# Substitutions in a nanobody directed at a VapC toxin

An arginine, charged at its tip but hydrocarbon along its stem, stood beside a run of hydrophobic helix residues on the target, a bacterial VapC family toxin from a type II toxin-antitoxin system.

Target sequence: MFLLDTNICIFLIKKKNQILIDKINKNYNKGIFISTLTLAELEFGIQNSEQKEKNRISLIEFLTIFDVLPFEERDTQAFGIIKADLRKSGNLISSIDALLAAQAISRNLIFITNNTKEFKRVKNLIFEDWSQ

Starting nanobody sequence: EVQLLESGGGLVQPGGSLRLSCAASGFTFYNRALSWVRQAPGKGPEWVSAIFSGGGITDYADSVKGRFTISRDNSKNTLYLQMNSLRAEDTAVYYCAKGSTKFGNLFFYRGQGTLVTVSS

In silico complex, binder last:
């Protein structure tokens, strides 16, 4: 089962990458999730846009395709471990990226991202780049 | 197999009300956003309304805001559309829908539709 990064969701909404679309089609029956953290980021993008209504319709259509996975109490321990490990090594990643990685680890999900340089520094994260 | 079955359409006078239902099966209902779309005779499909998986967040096309209310009962796997203050321009076949044609037809499902006719 898979968890999508926010950037991957944006590429899908814009239909900008056929390799990514093909990977989604091939793996759809294996379970593909979107975090409530990603939903929060996408809602922020709507409020910052000049085309709020159009972008909200696009988001709603996108959300009819995939299952939404809430960030929960069980994910919080993995976040603490990741954040502490990255602080020790001097490798800063955003708090949202660390929360997404924590959710993927605690739920035993494969994380789908195009930002492999950042996420390779997260211990115990299994990730794939479906954009290439 | 994904199945969506719309019902509750009919003939109604302008200003009247109808409640549409959509029985869903073959997918996990409670963690998926769902929508209503409609198609008037000789026109392309028009998005009407959508509801998030928890039922607390809804959105509507401007043409139906304040008149239509989308809701869901996750215990019955059923989507609803309450239509009030109906107008002649609301005449269409109404479909509940899962997915979007923007990502290819493989992820777009709708039922057979239910006809709503608004006529005096």
């Amino acid at each position: 089962m898979f968890l999508l990064d926010t950037n991957i969701c944006i590429f899908l909404i814009k239909k900008k990458n056929q390799i990514l679309i093909d990977k989604i089609n091939k793996n759809y029956n294996k379970g593909i999730f979107i975090s409530t953290l990603t939903l929060a980021e996408l809602e922020f993008g709507i409020q910052n846009s000049e085309q709020k209504e159009k972008n909200r319709i696009s988001l709603i259509e996108f959300l009819t395709i995939f299952d939404v996975l809430p960030f929960e109490e069980r994910d919080t321990q993995a976040f603490g471990i990741i954040k502490a490990d990255l602080r020790k090594s001097g490798n800063l990643i955003s708090s949202i990226d660390a929360l997404l990685a924590a959710q993927a680890i605690s739920r035993n999900l494969i994380f789908i991202t195009n930002n492999t340089k950042e996420f390779k520094r997260v211990k115990n994260l299994i990730f794939e780049d479906w954009s290439q | 197999e994904v199945q969506l079955l719309e019902s509750g359409g009919g003939l109604v006078q302008p200003g009247g009300s109808l409640r549409l239902s959509c029985a869903a099966s073959g997918f996990t209902f409670y963690n998926r956003a769902l929508s209503w779309v409609r198609q008037a005779p000789g026109k392309g499909p028009e998005w009407v309304s959508a509801i998030f998986s928890g039922g607390g967040i809804t959105d509507y096309a401007d043409s139906v805001k304040g008149r239509f209310t989308i809701s869901r009962d996750n215990s019955k796997n059923t989507l609803y559309l309450q239509m009030n203050s109906l107008r002649a321009e609301d005449t269409a076949v109404y479909y509940c829908a899962k997915g979007s044609t923007k990502f290819g037809n493989l992820f777009f499902y709708r039922g057979q539709g239910t006809l709503v006719t608004v006529s005096s």

All structures and effects on binding were computed rather than measured. Numbering is sequential along each chain, and residues belong to the nanobody unless assigned to the target.

In the starting model, framework Trp47 and three residues of the second binding loop (CDR2), Ala50, Phe52 and Asp59, lay along the helix bearing that arginine, target Arg56. In CDR1, Arg32 formed a salt bridge with target Asp67, while Phe103 of CDR3 rested against target Leu12 and Ile65.

## Leucine at 57, phenylalanine at 59

With leucine in place of Ile57 and phenylalanine in place of Asp59, both in CDR2, predicted binding was far stronger. Phe59 gave up a salt bridge to target Arg56 but still lay against that residue and target Ile60, whose hydrocarbon surfaces plausibly suited a ring. Position 57 made no steady contact before or after, although its contribution was not isolated. Both substitutions were carried forward.

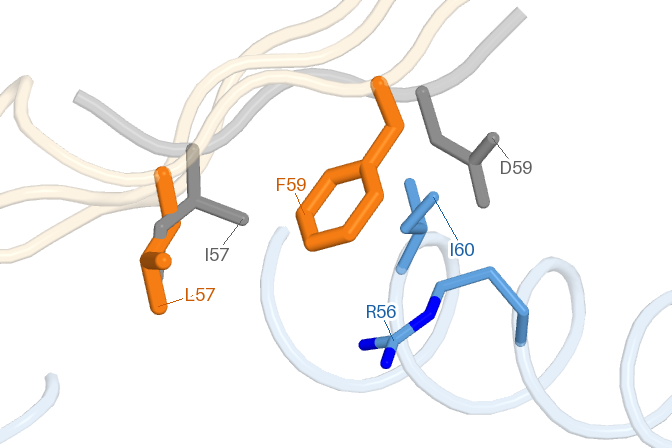
Leucine in place of Ile57 and phenylalanine in place of Asp59, with old side chains gray, new ones orange, and target Arg56 and Ile60 blue. The close-ups each come from a single predicted structure, whose polar contacts are dashed; the text follows the consensus of the predictions, so the two can differ.

## Aspartate at 59, glutamate at 108

A variant with aspartate in place of Phe59 and glutamate in place of Phe108 scored far below the best design so far. Phe108, in CDR3, had rested on target Glu61. The variant could not be placed reliably on the target, so no new contacts could explain the loss.

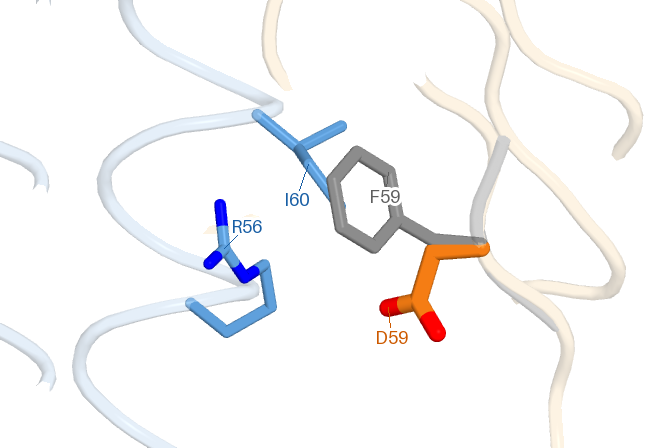
Aspartate in place of Phe59, laid onto the earlier pose beside target Arg56 and Ile60.

## Leucine at 52

Leucine in place of Phe52 made computed binding go down. The ring had reached target Leu39 and Leu63, whereas leucine reached only the latter, suggesting that it was too small to span this hydrophobic patch.

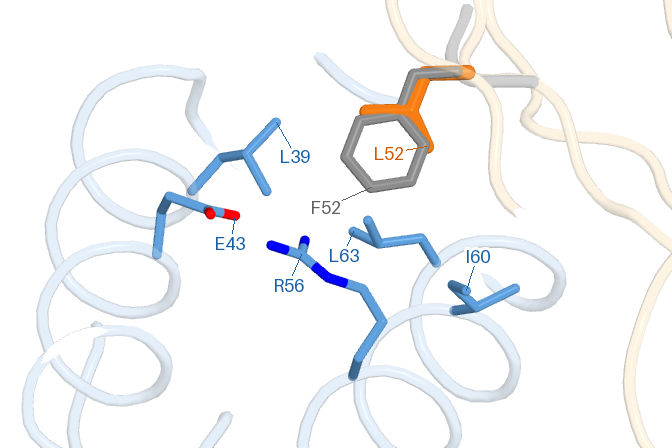
Leucine in place of Phe52, with target Leu39, Glu43, Arg56, Ile60 and Leu63.

## Tyrosine at 52, alanine at 58, aspartate at 104

With tyrosine in place of Phe52, alanine in place of Thr58 and aspartate in place of Gly104, the modelled interface improved greatly. Tyr52 kept both leucine contacts and added hydrogen bonds to target Glu43 and Arg56, a good match for a hydrophobic patch with a charged rim. Neither Ala58 nor Asp104 touched the target steadily, but the three effects were not separated. All were retained.

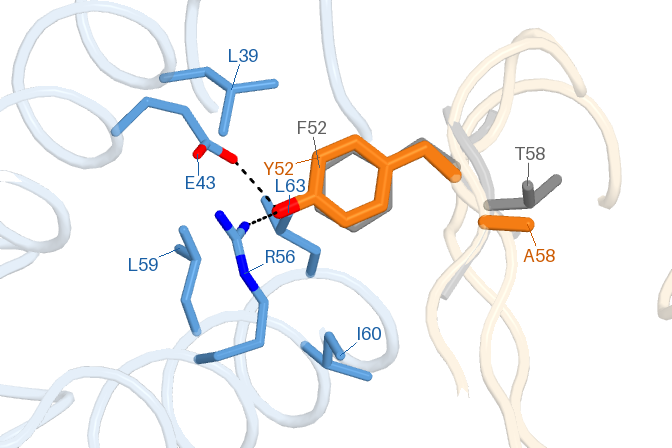
Tyrosine in place of Phe52 and alanine in place of Thr58, with target Leu39, Glu43, Arg56 and Leu63.

## Aspartate at 108

Aspartate in place of Phe108 had a positive predicted effect and was kept. The ring had by then only grazed target Glu61, and aspartate brought a like charge near it, so the direct contacts did not explain the gain. Neighbouring Phe107 newly reached target Ile57, perhaps reflecting a favourable adjustment of CDR3.

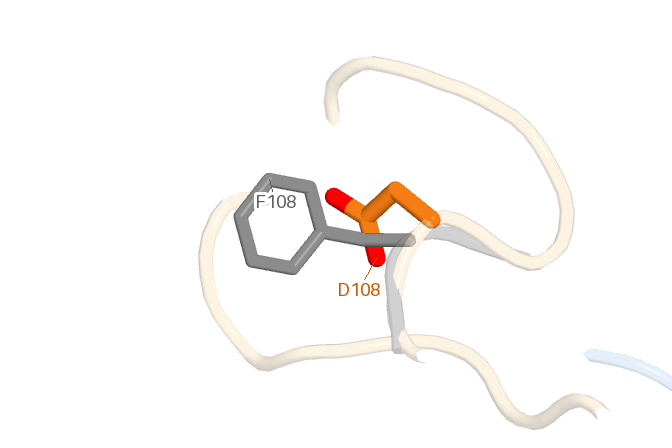
Aspartate in place of Phe108, with no target residue close enough to draw.

## Glycine at 101

Glycine in place of Thr101 left predicted binding weaker. This CDR3 threonine had rested on target Tyr28 and formed hydrogen bonds with target Asn25. Glycine only brushed that surface and may also have loosened the loop.

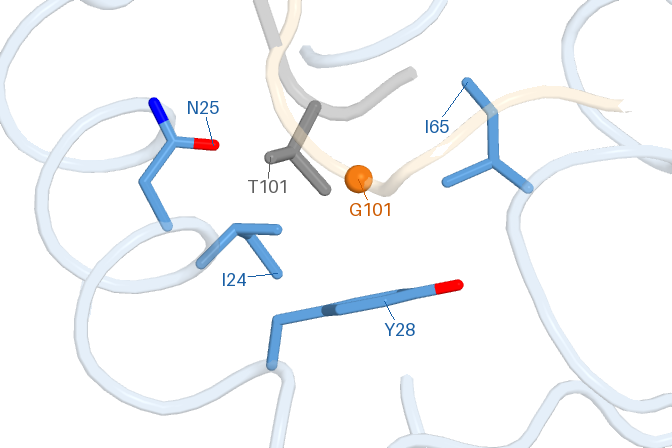
Glycine in place of Thr101, with target Ile24, Asn25, Tyr28 and Ile65.

## Leucine at 101, glutamate at 103, threonine at 107

With leucine in place of Thr101, glutamate in place of Phe103 and threonine in place of Phe107, the modelled interface deteriorated sharply. Phe103 had nestled among target Leu12, Lys15, Ile21, Ile65 and Phe66, and Phe107 had covered target Ile57, Ile60 and Glu61. Neither polar replacement held a steady contact. Leu101 traded hydrogen bonds for packing against target Ile24, Ile65 and Phe66, apparently too little to compensate.

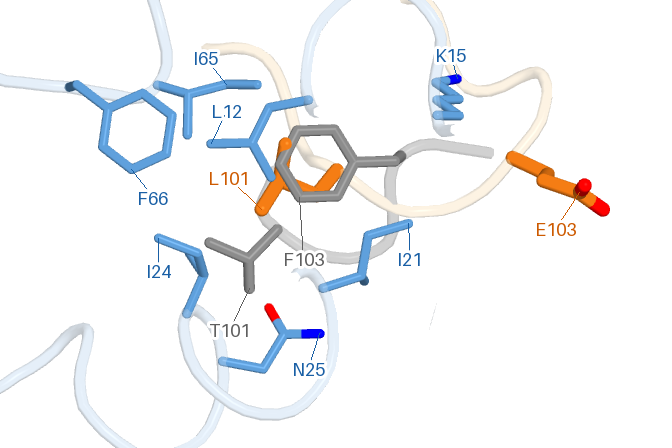
Leucine in place of Thr101 and glutamate in place of Phe103, with target Leu12, Ile21, Ile24, Ile65 and Phe66.

## Arginine at 53

Arginine in place of Ser53, in CDR2, left computed binding essentially unchanged. Serine had skimmed target Val68, while arginine lay against target Val68 and Pro70. The added contact brought no evident benefit, and serine stayed.

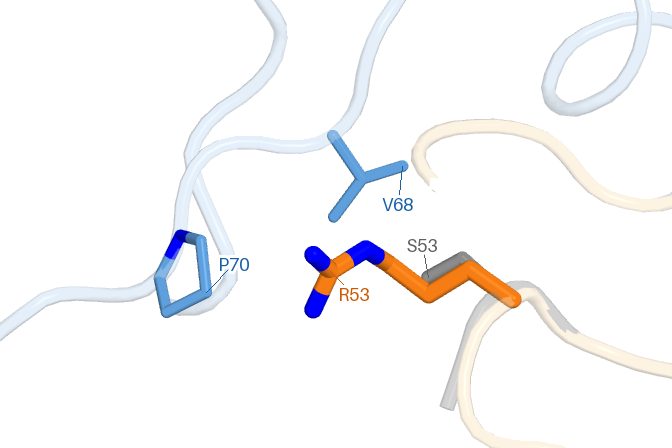
Arginine in place of Ser53, with target Val68 and Pro70.

## Valine at 100, glutamate at 103

Valine in place of Ser100, together with glutamate in place of Phe103, had a strongly negative predicted effect. Position 100 made only glancing contact either way. Glu103 left the hydrophobic pocket that the ring had filled, probably because burying a charge there was costly, and merely grazed target Asn25.

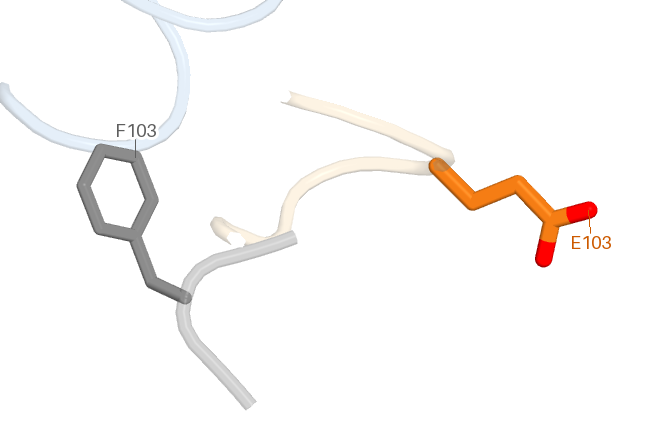
Glutamate in place of Phe103, with the old binder laid onto the new pose and no target residue close enough to draw.

## Glycine at 50, isoleucine at 59, valine at 97

With glycine in place of Ala50, isoleucine in place of Phe59 and valine in place of Ala97, computed binding went down steeply. Gly50 lacked the methyl group that had met target Ile60, Ile59 kept the ring's two partners, and Val97 lost a faint contact with target Thr64. Poorer coverage of target Ile60 was one possible cause.

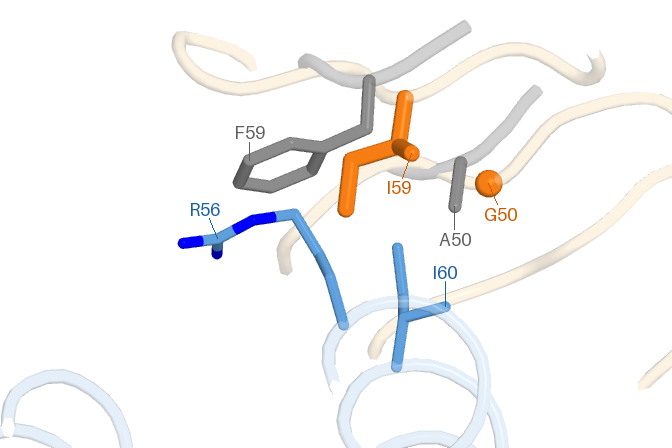
Isoleucine in place of Phe59 and glycine in place of Ala50, with target Arg56 and Ile60.

## Glycine at 31, arginine at 52

Glycine in place of Asn31 and arginine in place of Tyr52 made predicted binding far weaker. Asn31, in CDR1, had touched target Asp67 and paired its backbone with that of target Val68. Arg52 might have been repelled by target Arg56, but no dependable binding arrangement emerged to support that inference.

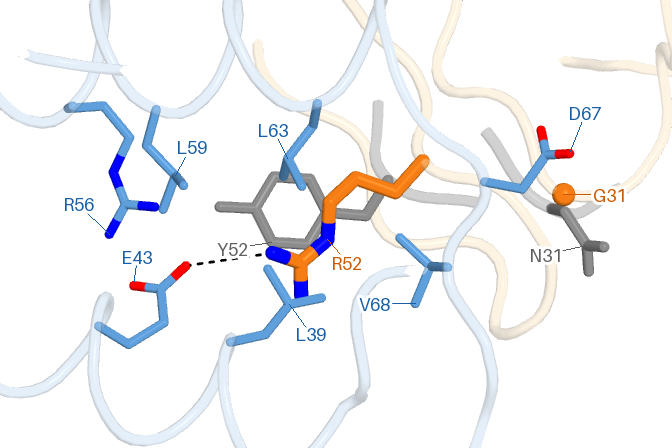
Arginine in place of Tyr52 and glycine in place of Asn31, with target Glu43, Arg56, Asp67 and Val68.

## Threonine at 59, isoleucine at 100, leucine at 107

The variant with threonine in place of Phe59, isoleucine in place of Ser100 and leucine in place of Phe107 scored far below the best design so far. Thr59 still met target Arg56 and Ile60, and Ile100 made little contact. Leu107 left the patch around target Ile60 for target Tyr28, suggesting a shifted loop, and Trp47 also lost target Ile60.

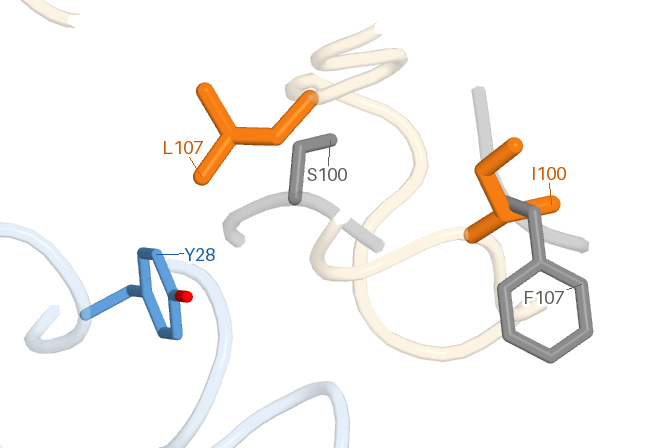
Leucine in place of Phe107 and isoleucine in place of Ser100, with target Tyr28 and the old binder laid onto the new pose.

## Isoleucine at 59

With isoleucine in place of Phe59 as the only substitution, the modelled interface deteriorated greatly. Both side chains touched target Arg56 and Ile60, although Phe107 lost target Ile57. Hydrophobicity alone thus seemed insufficient: a broad, flat ring probably covered this surface better than a branched chain.

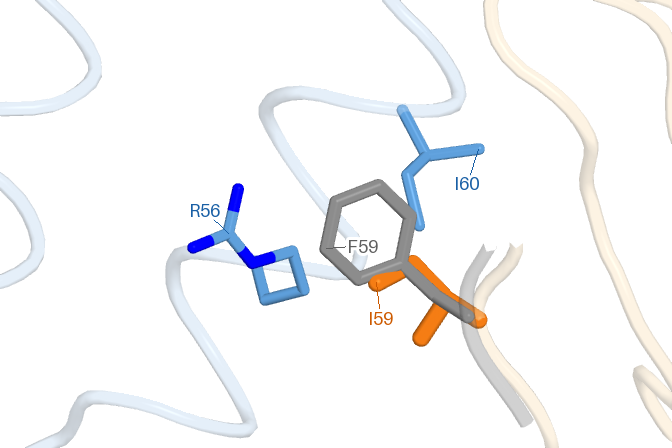
Isoleucine in place of Phe59, with target Arg56 and Ile60.

## Histidine at 53, alanine at 99

For histidine in place of Ser53 and alanine in place of Gly99, the predicted effect was strongly negative. His53 settled against target Val68, and Ala99 kept a backbone hydrogen bond to target Thr64 while adding contacts with target Glu61 and Ile65. These gains did not explain the outcome, but Leu106 lost target Glu61, so the extra methyl group may have displaced CDR3.

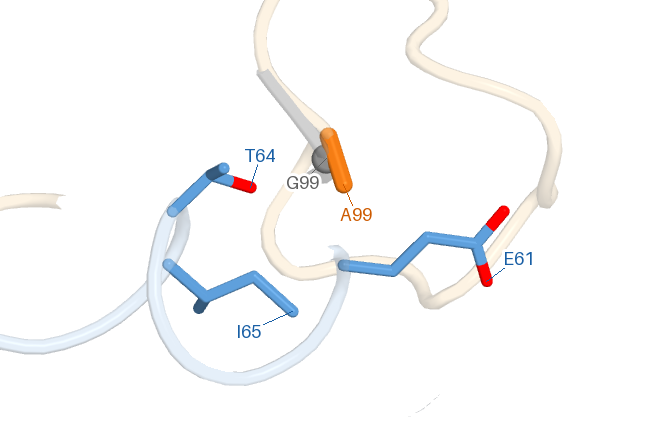
Alanine in place of Gly99, with target Glu61, Thr64 and Ile65.

## Histidine at 31, tyrosine at 33, leucine at 103

With histidine in place of Asn31, tyrosine in place of Ala33 and leucine in place of Phe103, predicted binding was much weaker. The larger CDR1 residues added packing against target Leu39, Val68 and Leu69. However, Leu103 packed against only target Ile21 and Ile65, and Thr101 lost its hydrogen bonds to target Asn25. An underfilled pocket or crowding by CDR1 could have been responsible.

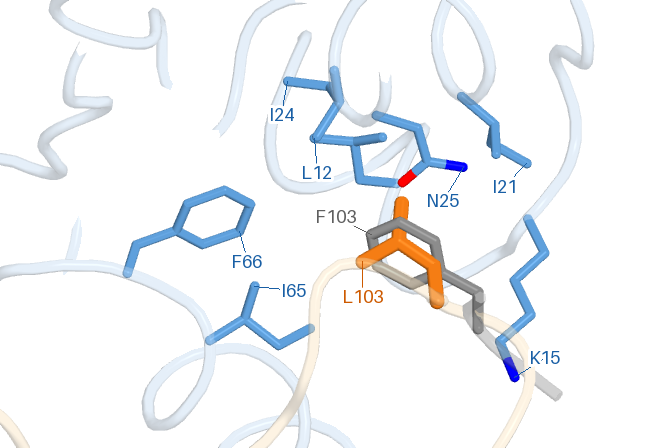
Leucine in place of Phe103, with target Leu12, Lys15, Ile21, Ile65 and Phe66.

## Lysine at 100

Lysine in place of Ser100 sent computed binding down. Neither residue did more than brush the target, so the cost was probably indirect: nearby, Lys98 lost target Thr64 and Thr101 lost its backbone hydrogen bond to target Asn25.

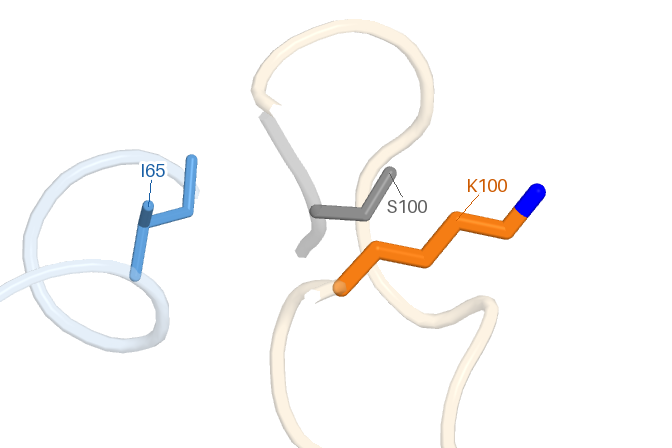
Lysine in place of Ser100, with target Ile65.

## Histidine at 98

Histidine in place of Lys98, near the start of CDR3, scored below the best design so far. Packing against target Thr64 gave way to a hydrogen bond with its backbone, and Phe107 lost target Ile57. The flexible lysine may have fitted better than a rigid ring.

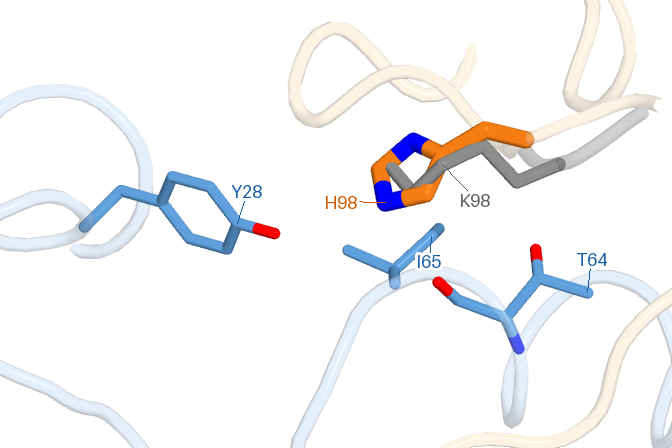
Histidine in place of Lys98, with target Tyr28, Thr64 and Ile65.

## The final design

The best design overall carried Tyr52, Leu57, Ala58, Phe59, Asp104 and Asp108. Its interface was modelled with confidence, and its predicted binding was far stronger than that of the starting nanobody.

Final sequence: EVQLLESGGGLVQPGGSLRLSCAASGFTFYNRALSWVRQAPGKGPEWVSAIYSGGGLAFYADSVKGRFTISRDNSKNTLYLQMNSLRAEDTAVYYCAKGSTKFDNLFDYRGQGTLVTVSS

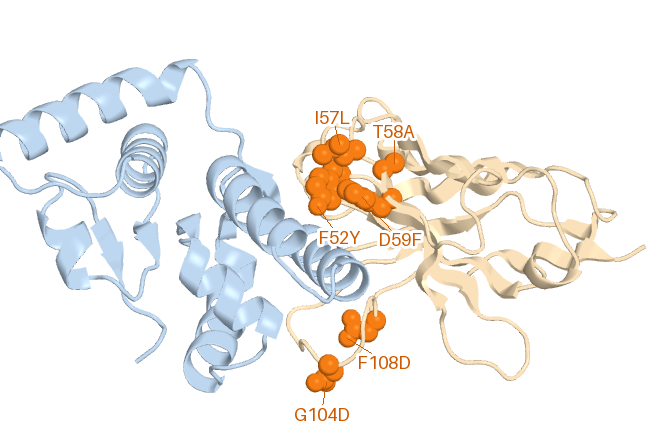
The final complex, with the target pale blue, the nanobody pale orange and side chains that differ from the start as orange spheres.

## What this target wants from a binder

The predictions favoured aromatic rings on the target's hydrophobic patches. The clearest case was Phe59, over target Arg56 and Ile60. Position 52 also preferred a ring against target Leu39 and Leu63, with tyrosine adding hydrogen bonds to target Glu43 and Arg56. Phe103 in the pocket by target Phe66 and Phe107 over target Ile57 and Ile60 appeared important too, although both were changed only alongside other residues.

Around these rings, the predictions favoured Lys98, a small residue at 100 and hydrogen-bonding Thr101, with CDR1 providing backbone hydrogen bonds and the Arg32 salt bridge. They argued against aliphatic or charged replacements for those four rings and, less certainly, against added bulk at 33 or 99, even where it brought new contacts.